The target is a Fis family transcriptional regulator.

Target sequence: MSERHLPPHEVVRAWRQRQLPHPSPPALLDLFERGFQALWRRGRSALGEVTLVVILERVLQRVVQAHPHLSALAVTSEGLRFEGLHPVVAELDPERLEESLVVLVEEWLRVLGALTGEVLSAALREELLAVERPAVEGTRHPR

Starting nanobody, numbered sequentially along the chain: EVQLVESGGGLVQAGGSLRLSCVASGITVSTSFLAWYRQPPGNERDWVATIVLESTSYADSVKGRFTVSRDNAKNTLYLQMNSLEPEDTATYYCWDELNDIWGQGTLVTVSS

The predicted pose of the binder on its target:
């Protein structure tokens, strides 16, 4: 069955439904950082690093206009770095923080999908949905 | 006001070539995220090619046959289409991601 280009909000909603409710701010940042890294790796393999950096910088700049605290994030050749948020995360409303990170992931997926004609959308969905809270001891099933 | 105007479509024999133009106003082509899409008769709009800064990407169906480029002095995006096939018959649109603006389209018909 074709699920090639589900709307970004449906993809992110499905991903978040797999997570614990009300994570601590550090756990929330870890989850989203790992989510962005998974999307980054898949996007880089398809579009190349230089192109992906330019796209992510534009996406981040756009989202920062409504969510200024996200200016602490850094776009690098290795992806989106969250180190700048950690010192200030305790001062942020956890619900506003999560909302802003959801908006950022949704915009990232929207722009990547639109610029590739949704060719990558199913693969990006699969990569994001595979990201969970930190693994506990156990066996991972490879895909 | 942001406007995109496509031109260069027409009737062409299979194996032939066409170059489409998309003249932009209200945006700067060199710093925009721009794409070509096409809508075959009776079908949904399909992605063709994207240009972001110096990087280009293509749908598998057109790789090696189509080339996207731009002329910054004319603020124009181009799609060079070579080795055309009947399956390339469609209305071709240029699209600006930032403003979500489409051109009116230019029809390309490839006869066998």
């Amino acid at each position: 069955m074709s699920e090639r280009h589900l709307p970004p909000h449906e993809v992110v909603r499905a991903w978040r439904q797999r997570q614990l409710p009300h994570p601590s701010p550090p756990a929330l940042l870890d989850l989203f950082e790992r989510g962005f890294q998974a999307l980054w790796r898949r996007g880089r393999s398809a579009l190349g690093e230089v192109t992906l950096v330019v796209i992510l910088e534009r996406v981040l700049q756009r989202v920062v206009q409504a969510h200024p605290h996200l200016s602490a994030l850094a776009v690098t050749s290795e992806g989106l770095r969250f180190e700048g948020l950690h010192p200030v995360v305790a001062e942020l409303d956890p619900e506003r923080l999560e909302e802003s990170l959801v908006v950022l992931v949704e915009e990232w997926l929207r722009v990547l999908g639109a610029l590739t004609g949704e060719v990558l959308s199913a693969a990006l969905r699969e990569e994001l949905l595979a990201v969970e809270r930190p693994a506990v001891e156990g066996t991972r099933h490879p895909r | 006001e942001v406007q995109l105007v496509e031109s260069g479509g027409g009737l062409v024999q299979a194996g032939g070539s066409l170059r489409l133009s998309c003249v932009a106003s209200g945006i700067t082509v060199s710093t925009s995220f721009l794409a070509w899409y096409r809508q075959p008769p009776g079908n949904e709009r399909d992605w063709v090619a994207t240009i972001v800064l110096e990087s280009t990407s293509y749908a598998d169906s057109v790789k090696g046959r189509f080339t996207v480029s731009r002329d910054n002095a004319k603020n124009t995006l181009y799609l060079q289409m070579n080795s055309l096939e009947p399956e390339d018959t469609a209305t071709y649109y240029c699209w600006d991601e930032l403003n979500d603006i489409w051109g009116q389209g230019t029809l390309v018909t490839v006869s066998s």

Every structure and binding outcome here is a prediction from a computed model, not a measurement.

Q: If we introduce Val52→Ile, Glu97→Phe and Asn99→Thr into the nanobody, should we expect it to improve?

A: No, expect a decline. In the starting binder, Glu97 in CDR3 forms salt bridges with target Arg62 and Arg110, Val52 in CDR2 rests against target Val54, and Asn99 has no lasting contact. Phenylalanine cannot pair with those charges, which may be the cost, but the mutant has no reliable pose to inspect. The starting design remains the running best.

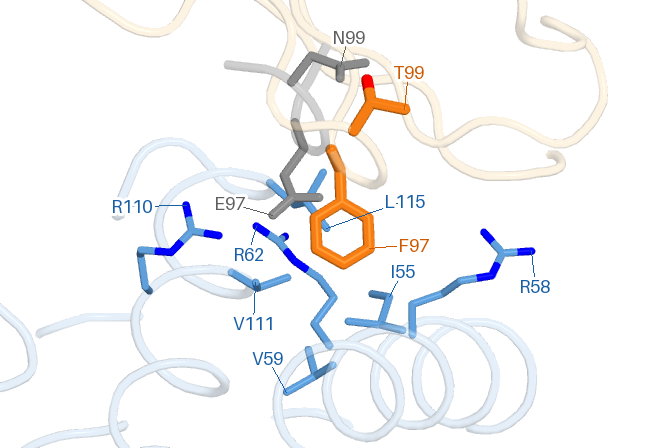
Glu97→Phe and Asn99→Thr, with old side chains in gray, new ones in orange, and target residues including Arg58, Arg62 and Arg110 in blue. Dashes in these pictures mark polar contacts in a single prediction; the text follows the consensus of the predictions, so the two can differ.

Q: Should I prioritize Ser32→Leu, Val52→Ile and Glu97→Phe when choosing which binders to make?

A: No, predicted binding falls. Ile52 trades target Val54 for Thr51, Ile55 and Leu115, while position 32 in CDR1 stays out of contact. Phe97 still touches target Val111 and Leu115 but gives up the salt bridges, and binder Phe33 loses target Leu115. A new backbone hydrogen bond from binder Leu98 to target Arg62 apparently does not compensate.

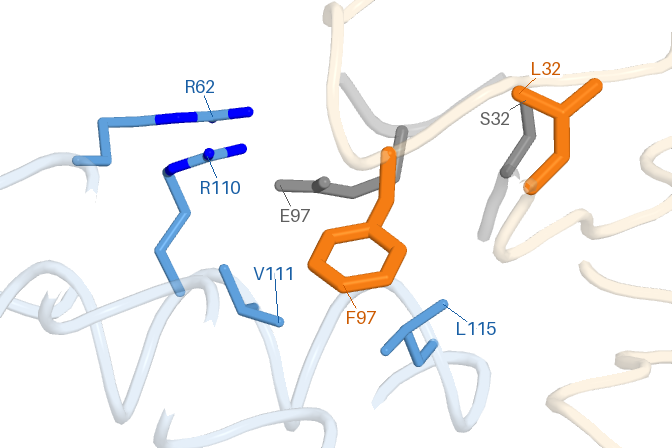
Glu97→Phe and Ser32→Leu, shown with target Arg62, Arg110, Val111 and Leu115.

Q: Would you keep or drop a mutant with just Val52→Ile and Glu97→Phe?

A: Drop it; predicted binding suffers badly. Glu97's charge is again removed, and no dependable pose emerges. The previous mutant differs only by Leu32, so that residue seems to soften the damage, though its contacts do not show how.

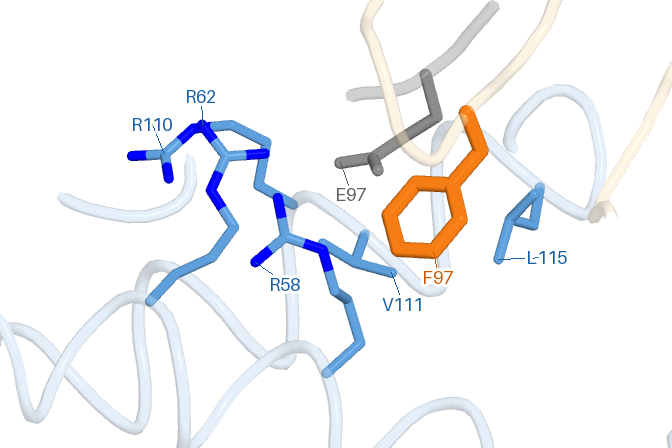
Glu97→Phe beside target Arg58, Arg62, Arg110, Val111 and Leu115.

Q: In the model, do Thr56→Ile and Glu97→Phe tighten or loosen the complex?

A: They loosen the modelled complex greatly, leaving the binder's placement uncertain. Thr56 in CDR2 has no steady contact to lose. Every mutant so far shares Glu97→Phe, which suggests that the starting design depends on glutamate pairing with the target's arginines.

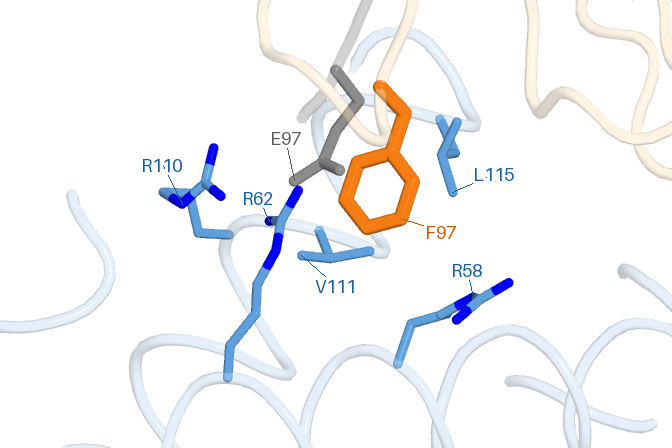
Glu97→Phe among target residues including Arg62, Arg110 and Leu115.

Q: Do Leu98→Phe and Asn99→Thr leave binding unchanged?

A: No, predicted binding goes up. Leu98 in CDR3 only grazes target Arg58 and Arg62, whereas Phe98 settles against Arg58. An aromatic ring offers a broad face to an arginine side chain, a plausible source of the gain. Position 99 has no steady contact before or after, but the mutations are not tested separately. Both enter the running best.

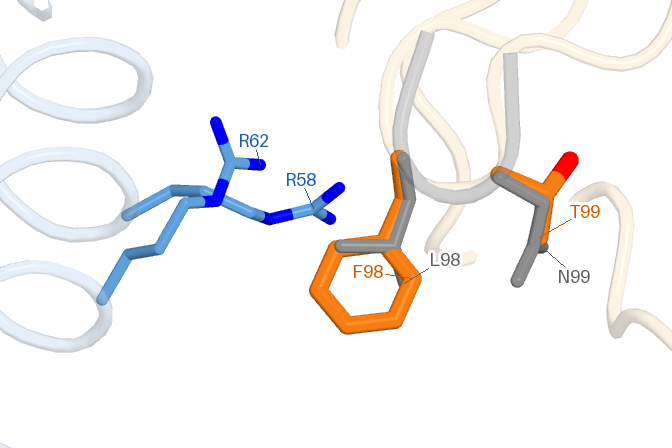
Leu98→Phe and Asn99→Thr, with target Arg58 and Arg62.

Q: If a mutant with Phe33→Lys, Glu97→Arg and Phe98→Val were made, would it lose grip on the target?

A: Yes, its grip is predicted to loosen sharply, with no settled pose. Phe33 in CDR1 normally covers target Val54, Ile55, Arg58 and Leu115, and Glu97 pairs with target Arg62. The mutations remove the rings at 33 and 98 and bring positive charges toward an arginine-rich surface, probably combining poorer packing with repulsion.

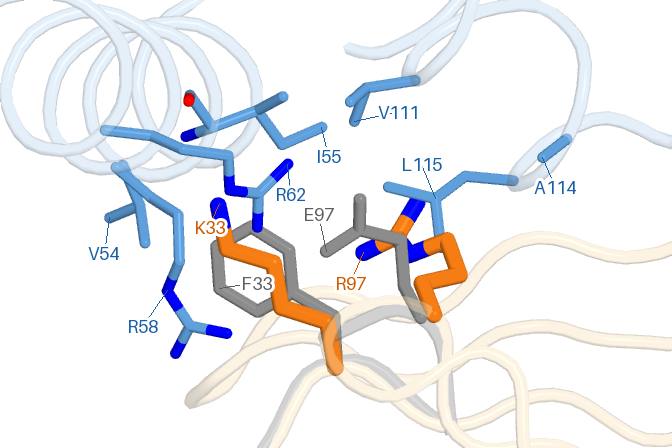
Glu97→Arg and Phe33→Lys laid onto the earlier design's pose, near target Val54, Ile55, Arg58 and Arg62.

Q: If we introduce Thr31→Ile and Phe98→Tyr, should we expect the binder to improve?

A: No, expect no meaningful change. Position 31 in CDR1 hydrogen-bonds to target Arg58 through its backbone, so the bond survives the new side chain. Tyr98 leans on target Arg62 instead of Arg58, and binder Trp47 picks up target Leu115. It looks like an even trade, and neither mutation is carried forward.

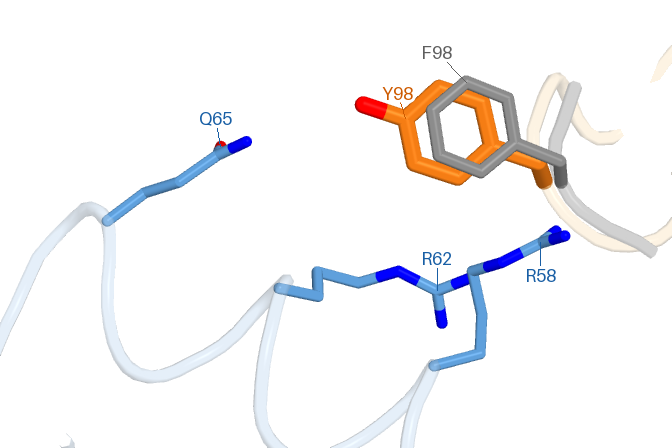
Phe98→Tyr alongside target Arg58, Arg62 and Gln65.

Q: Should I prioritize a binder with Thr50→Ser, Val52→Phe and Glu97→His?

A: No, predicted binding falls steeply. Thr50 in CDR2 touches target Leu115 and hydrogen-bonds to its backbone; serine keeps the hydroxyl but lacks the methyl group. Phe52 may crowd target Thr51 and Val54, and histidine cannot replace Glu97's salt bridge to target Arg62. The mutant has no trustworthy pose, and any of these changes could contribute.

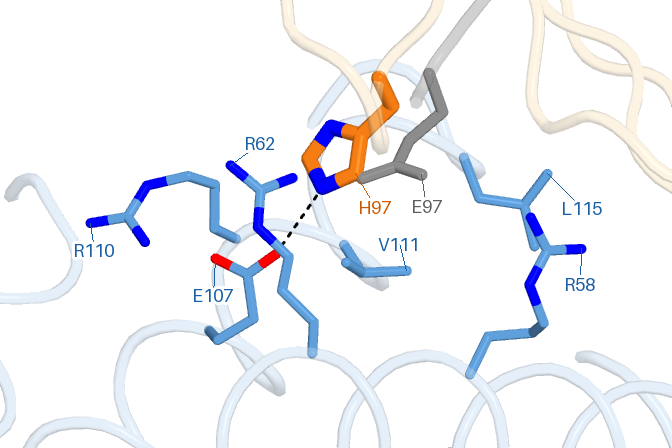
Glu97→His with target residues including Arg62, Glu107 and Arg110.

Q: Would you keep or drop a mutant that adds Val52→Ile, Thr56→Ile and Glu97→Phe to the running best?

A: Keep it; predicted binding improves, and all three mutations carry forward. The binder shifts, and Phe97 exchanges the salt bridge for packing against target Ile55 and Arg58, retaining Val111 and Leu115 and making a backbone hydrogen bond to Arg62. Ile52 keeps only target Thr51, and Ile56 has no steady partner.

Binder Phe33, Trp95 and Phe98 newly reach target Thr51, Leu115 and Val54, respectively, while binder Thr31 and Phe33 release target Arg58. Each of these mutations appeared earlier in a losing mutant that lacked Phe98, so the neighboring rings may work together, although this trio is also a new combination.

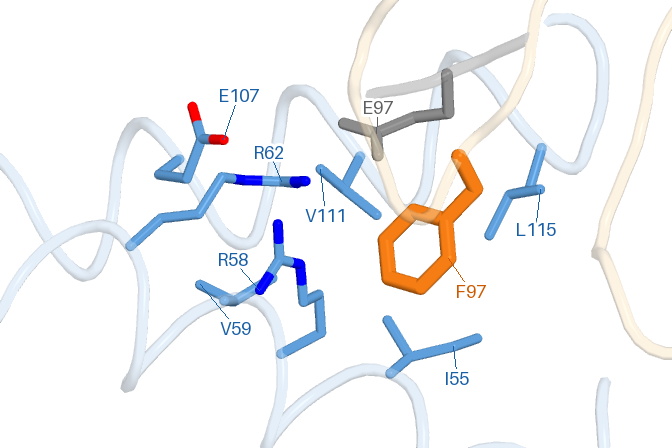
Glu97→Phe amid target Ile55, Arg58, Arg62, Val111 and Leu115.

Q: In the model, do Phe97→Glu and Phe98→Leu tighten or loosen the complex?

A: They loosen the modelled complex. Restoring the original residues shifts the pose and recovers the salt bridges to target Arg62 and Arg110, but also puts Glu97 near the like-charged target Glu107. Leu98 merely brushes target Arg58 and Arg62, and the backbone hydrogen bonds at both positions disappear. The paired rings appear to be worth more than the charge pairing, and they stay.

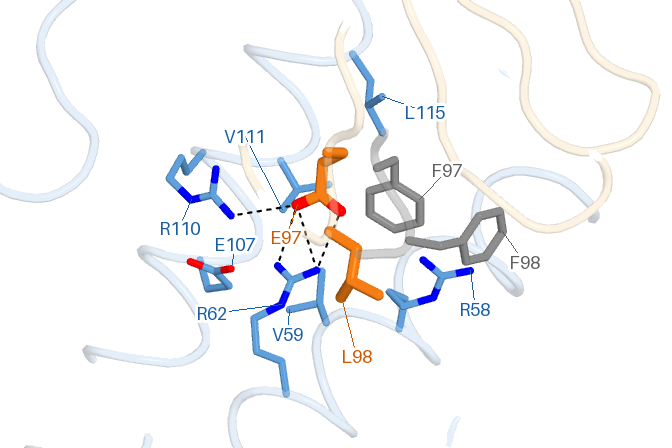
Phe97→Glu and Phe98→Leu, with target Arg58, Arg62, Glu107 and Arg110.

Q: Do Trp95→Leu, Phe98→Tyr and Asp100→Arg leave binding unchanged?

A: No, predicted binding goes far down, and the model finds no convincing placement. In CDR3, Trp95 lies against target Ala114 and Leu115, and Asp100 forms a salt bridge with target Arg110 despite sitting near Glu107. Shrinking the first and reversing the second's charge are the likelier causes, since Tyr98 was tolerated in an earlier design.

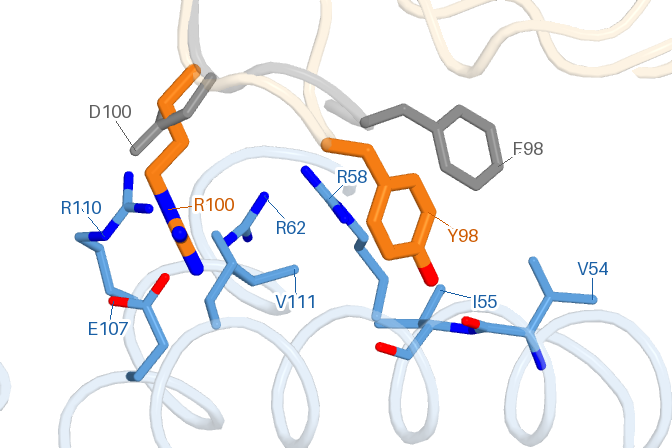
Phe98→Tyr and Asp100→Arg laid onto the earlier design's pose, with target Arg58, Arg62, Glu107 and Arg110.

Q: If a mutant with Ile52→Leu and Phe97→Tyr were made, would it lose grip on the target?

A: Yes, its predicted grip loosens greatly, and its pose becomes uncertain. Tyrosine adds a hydroxyl where Phe97 meets target Ile55, Val111 and Leu115, a greasy patch that may have neither room nor a partner for it. Leucine also changes the branching beside target Thr51, so neither mutation can be blamed alone.

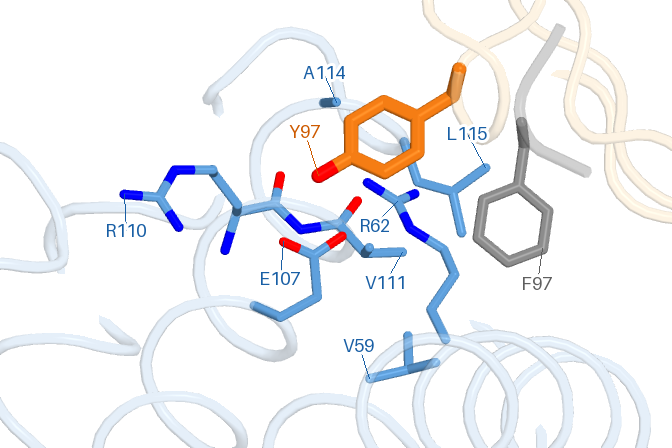
Phe97→Tyr near target Val59, Arg62, Val111 and Leu115.

Q: If we introduce Phe33→Tyr and Ile52→Tyr, should we expect the binder to improve?

A: No, expect a large decline. Phe33 sits against target Thr51, Val54 and Ile55, and Ile52 shares that threonine. Larger, more polar side chains may overcrowd this stretch of helix, though there is no reliable pose to confirm it.

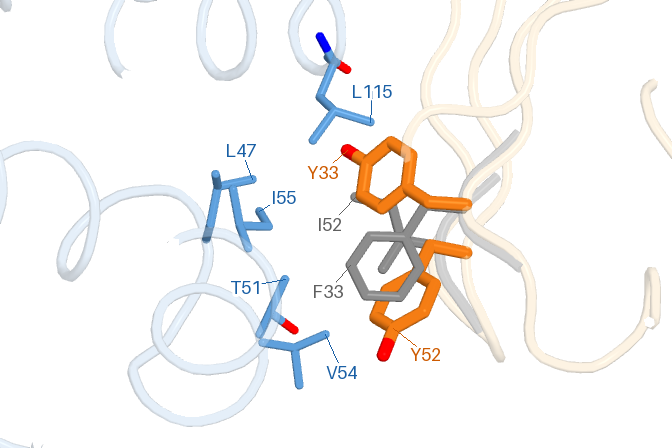
Phe33→Tyr and Ile52→Tyr laid onto the earlier design's pose, beside target Thr51, Val54 and Ile55.

Q: Should I prioritize Phe33→Asp and Phe97→Lys?

A: No, predicted binding drops heavily, and no clear pose remains. Both rings cover largely nonpolar surface, including target Ile55. Burying charges there would probably be costly, and Lys97 could also be repelled by target Arg58 and Arg62.

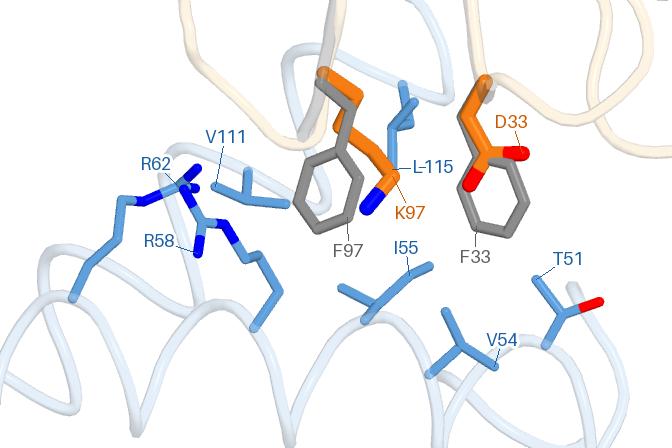
Phe97→Lys and Phe33→Asp laid onto the earlier design's pose, with target Ile55, Arg58, Arg62 and Leu115.

Q: Would you keep or drop the mutant with Phe33→Leu, Ile52→Phe and Phe98→Tyr?

A: Drop it; predicted binding suffers severely. Leucine may cover target Thr51, Val54 and Ile55 less fully than Phe33, while a ring at 52 may be too bulky beside that threonine. Tyr98 adds a hydroxyl to the ring that meets target Val54 and Arg58. The pose is unresolved, but hydrophobic character alone seems insufficient.

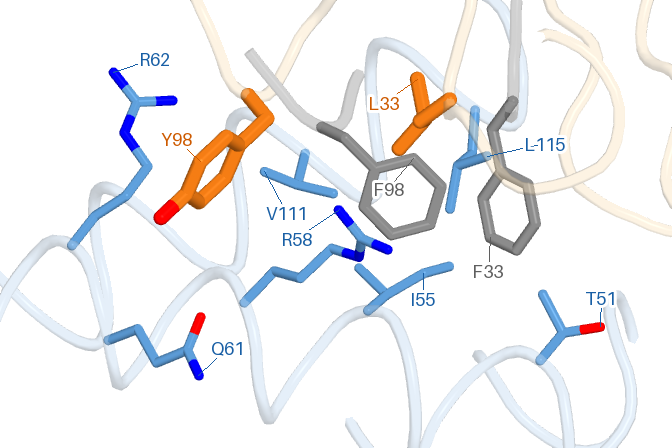
Phe98→Tyr and Phe33→Leu, shown with target Thr51, Ile55, Arg58 and Arg62.

Q: In the model, do Phe97→Val, Phe98→Tyr and Asp100→Glu tighten or loosen the complex?

A: They loosen the modelled complex by a wide margin. In a shifted pose, Val97 keeps target Val111 and Leu115 and makes a backbone hydrogen bond to Arg110, but no longer reaches Ile55 or Arg58. Tyr98 contacts target Arg58, Arg62 and Val111 and hydrogen-bonds to Val59's backbone, while Glu100 preserves the salt bridge to target Arg110. Binder Trp95 loses target Leu115. The new contacts apparently cannot replace the lost packing.

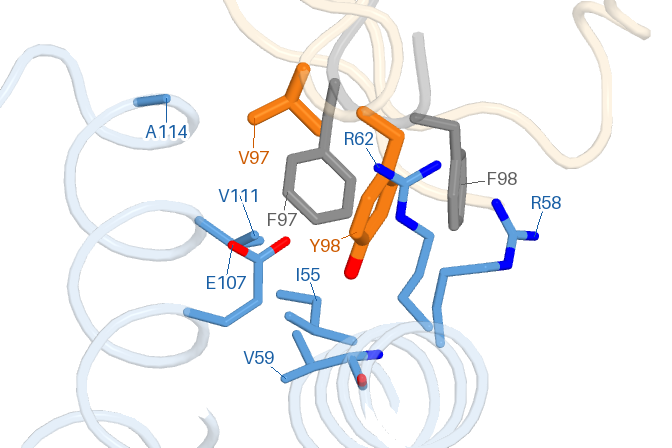
Phe98→Tyr and Phe97→Val, with the old binder laid onto the new pose, near target Ile55, Arg58, Val59 and Arg62.

Q: Do Ser30→Gly and Ser55→Asp leave binding unchanged?

A: No, predicted binding goes up, and both join the running best. The contacts do not explain it: neither position 30 in CDR1 nor position 55 in CDR2 steadily touches the target, just before or after these mutations. An effect on loop shape or overall charge is possible.

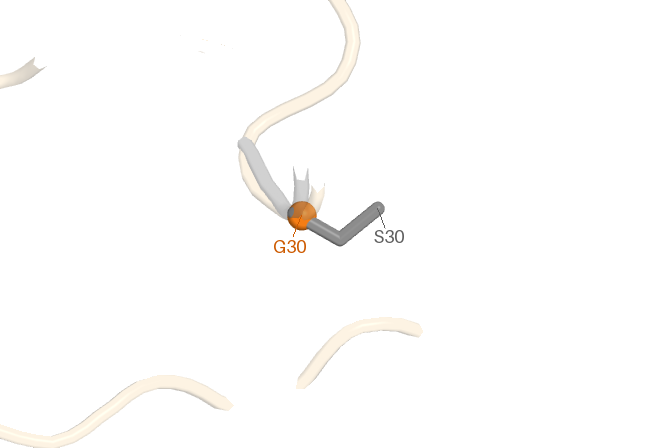
Ser30→Gly, with no target residue close enough to be drawn.

Q: If a mutant with Phe33→Pro and Thr99→Ser were made, would it lose grip on the target?

A: Yes, expect a much looser grip, with no dependable pose. Proline removes the aromatic ring that rests on target Thr51, Val54 and Ile55, and may distort the binder's backbone. Thr99 only skims target Arg58, so position 33 is the likelier cause. The running best stands.

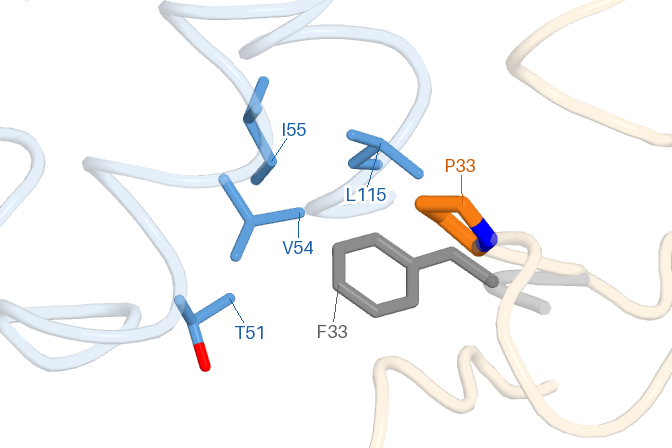
Phe33→Pro beside target Thr51, Val54, Ile55 and Leu115.

The best design overall carries Ser30→Gly, Val52→Ile, Ser55→Asp, Thr56→Ile, Glu97→Phe, Leu98→Phe and Asn99→Thr. It is predicted to bind far better than the starting nanobody, and its interface is modelled with confidence.

Final sequence: EVQLVESGGGLVQAGGSLRLSCVASGITVGTSFLAWYRQPPGNERDWVATIILEDISYADSVKGRFTVSRDNAKNTLYLQMNSLEPEDTATYYCWDFFTDIWGQGTLVTVSS

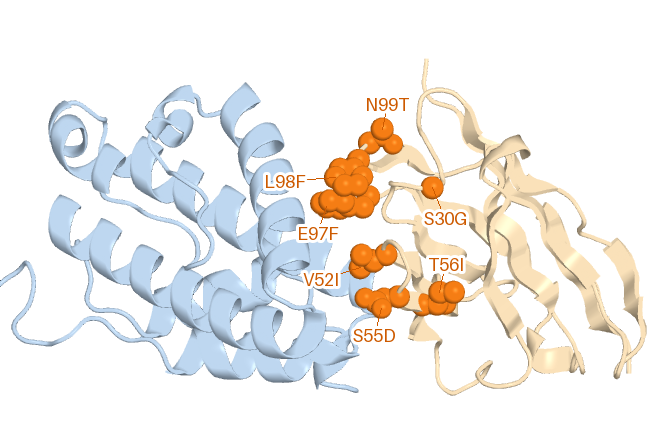
The whole final complex, with the target in pale blue, the binder in pale orange, and side chains that differ from the start as orange spheres.

For this target, the predictions favor aromatic packing across its helices. Binder Phe33 covers target Thr51, Val54 and Ile55. Binder Phe97 and Phe98 together span target Val54, Ile55, Arg58, Val111 and Leu115, with backbone hydrogen bonds to Arg58 and Arg62. They are best treated as a pair, since every mutant with Phe97 beside Leu98 fares worse than the start.

Around that core, the favored design keeps Trp95 against target Ala114 and Leu115, framework Trp47 against target Thr116 and Gly117, and a compact, branched Ile52 at target Thr51. Binder Tyr37 and Thr50 hydrogen-bond to the backbones of target Ala114 and Leu115, and an acidic side chain at 100 pairs with target Arg110. Tyr37 and Trp47 are never varied, so their value is inferred from contacts alone.

The predictions argue against replacing Phe33, putting a ring at 52, shrinking Trp95, exchanging Phe97 for something smaller or more polar once Phe98 is present, and bringing positive charge toward the target's arginines. These warnings come from mutants with several changes, but together they favor closely fitting nonpolar rings at the center, with polar contacts around them.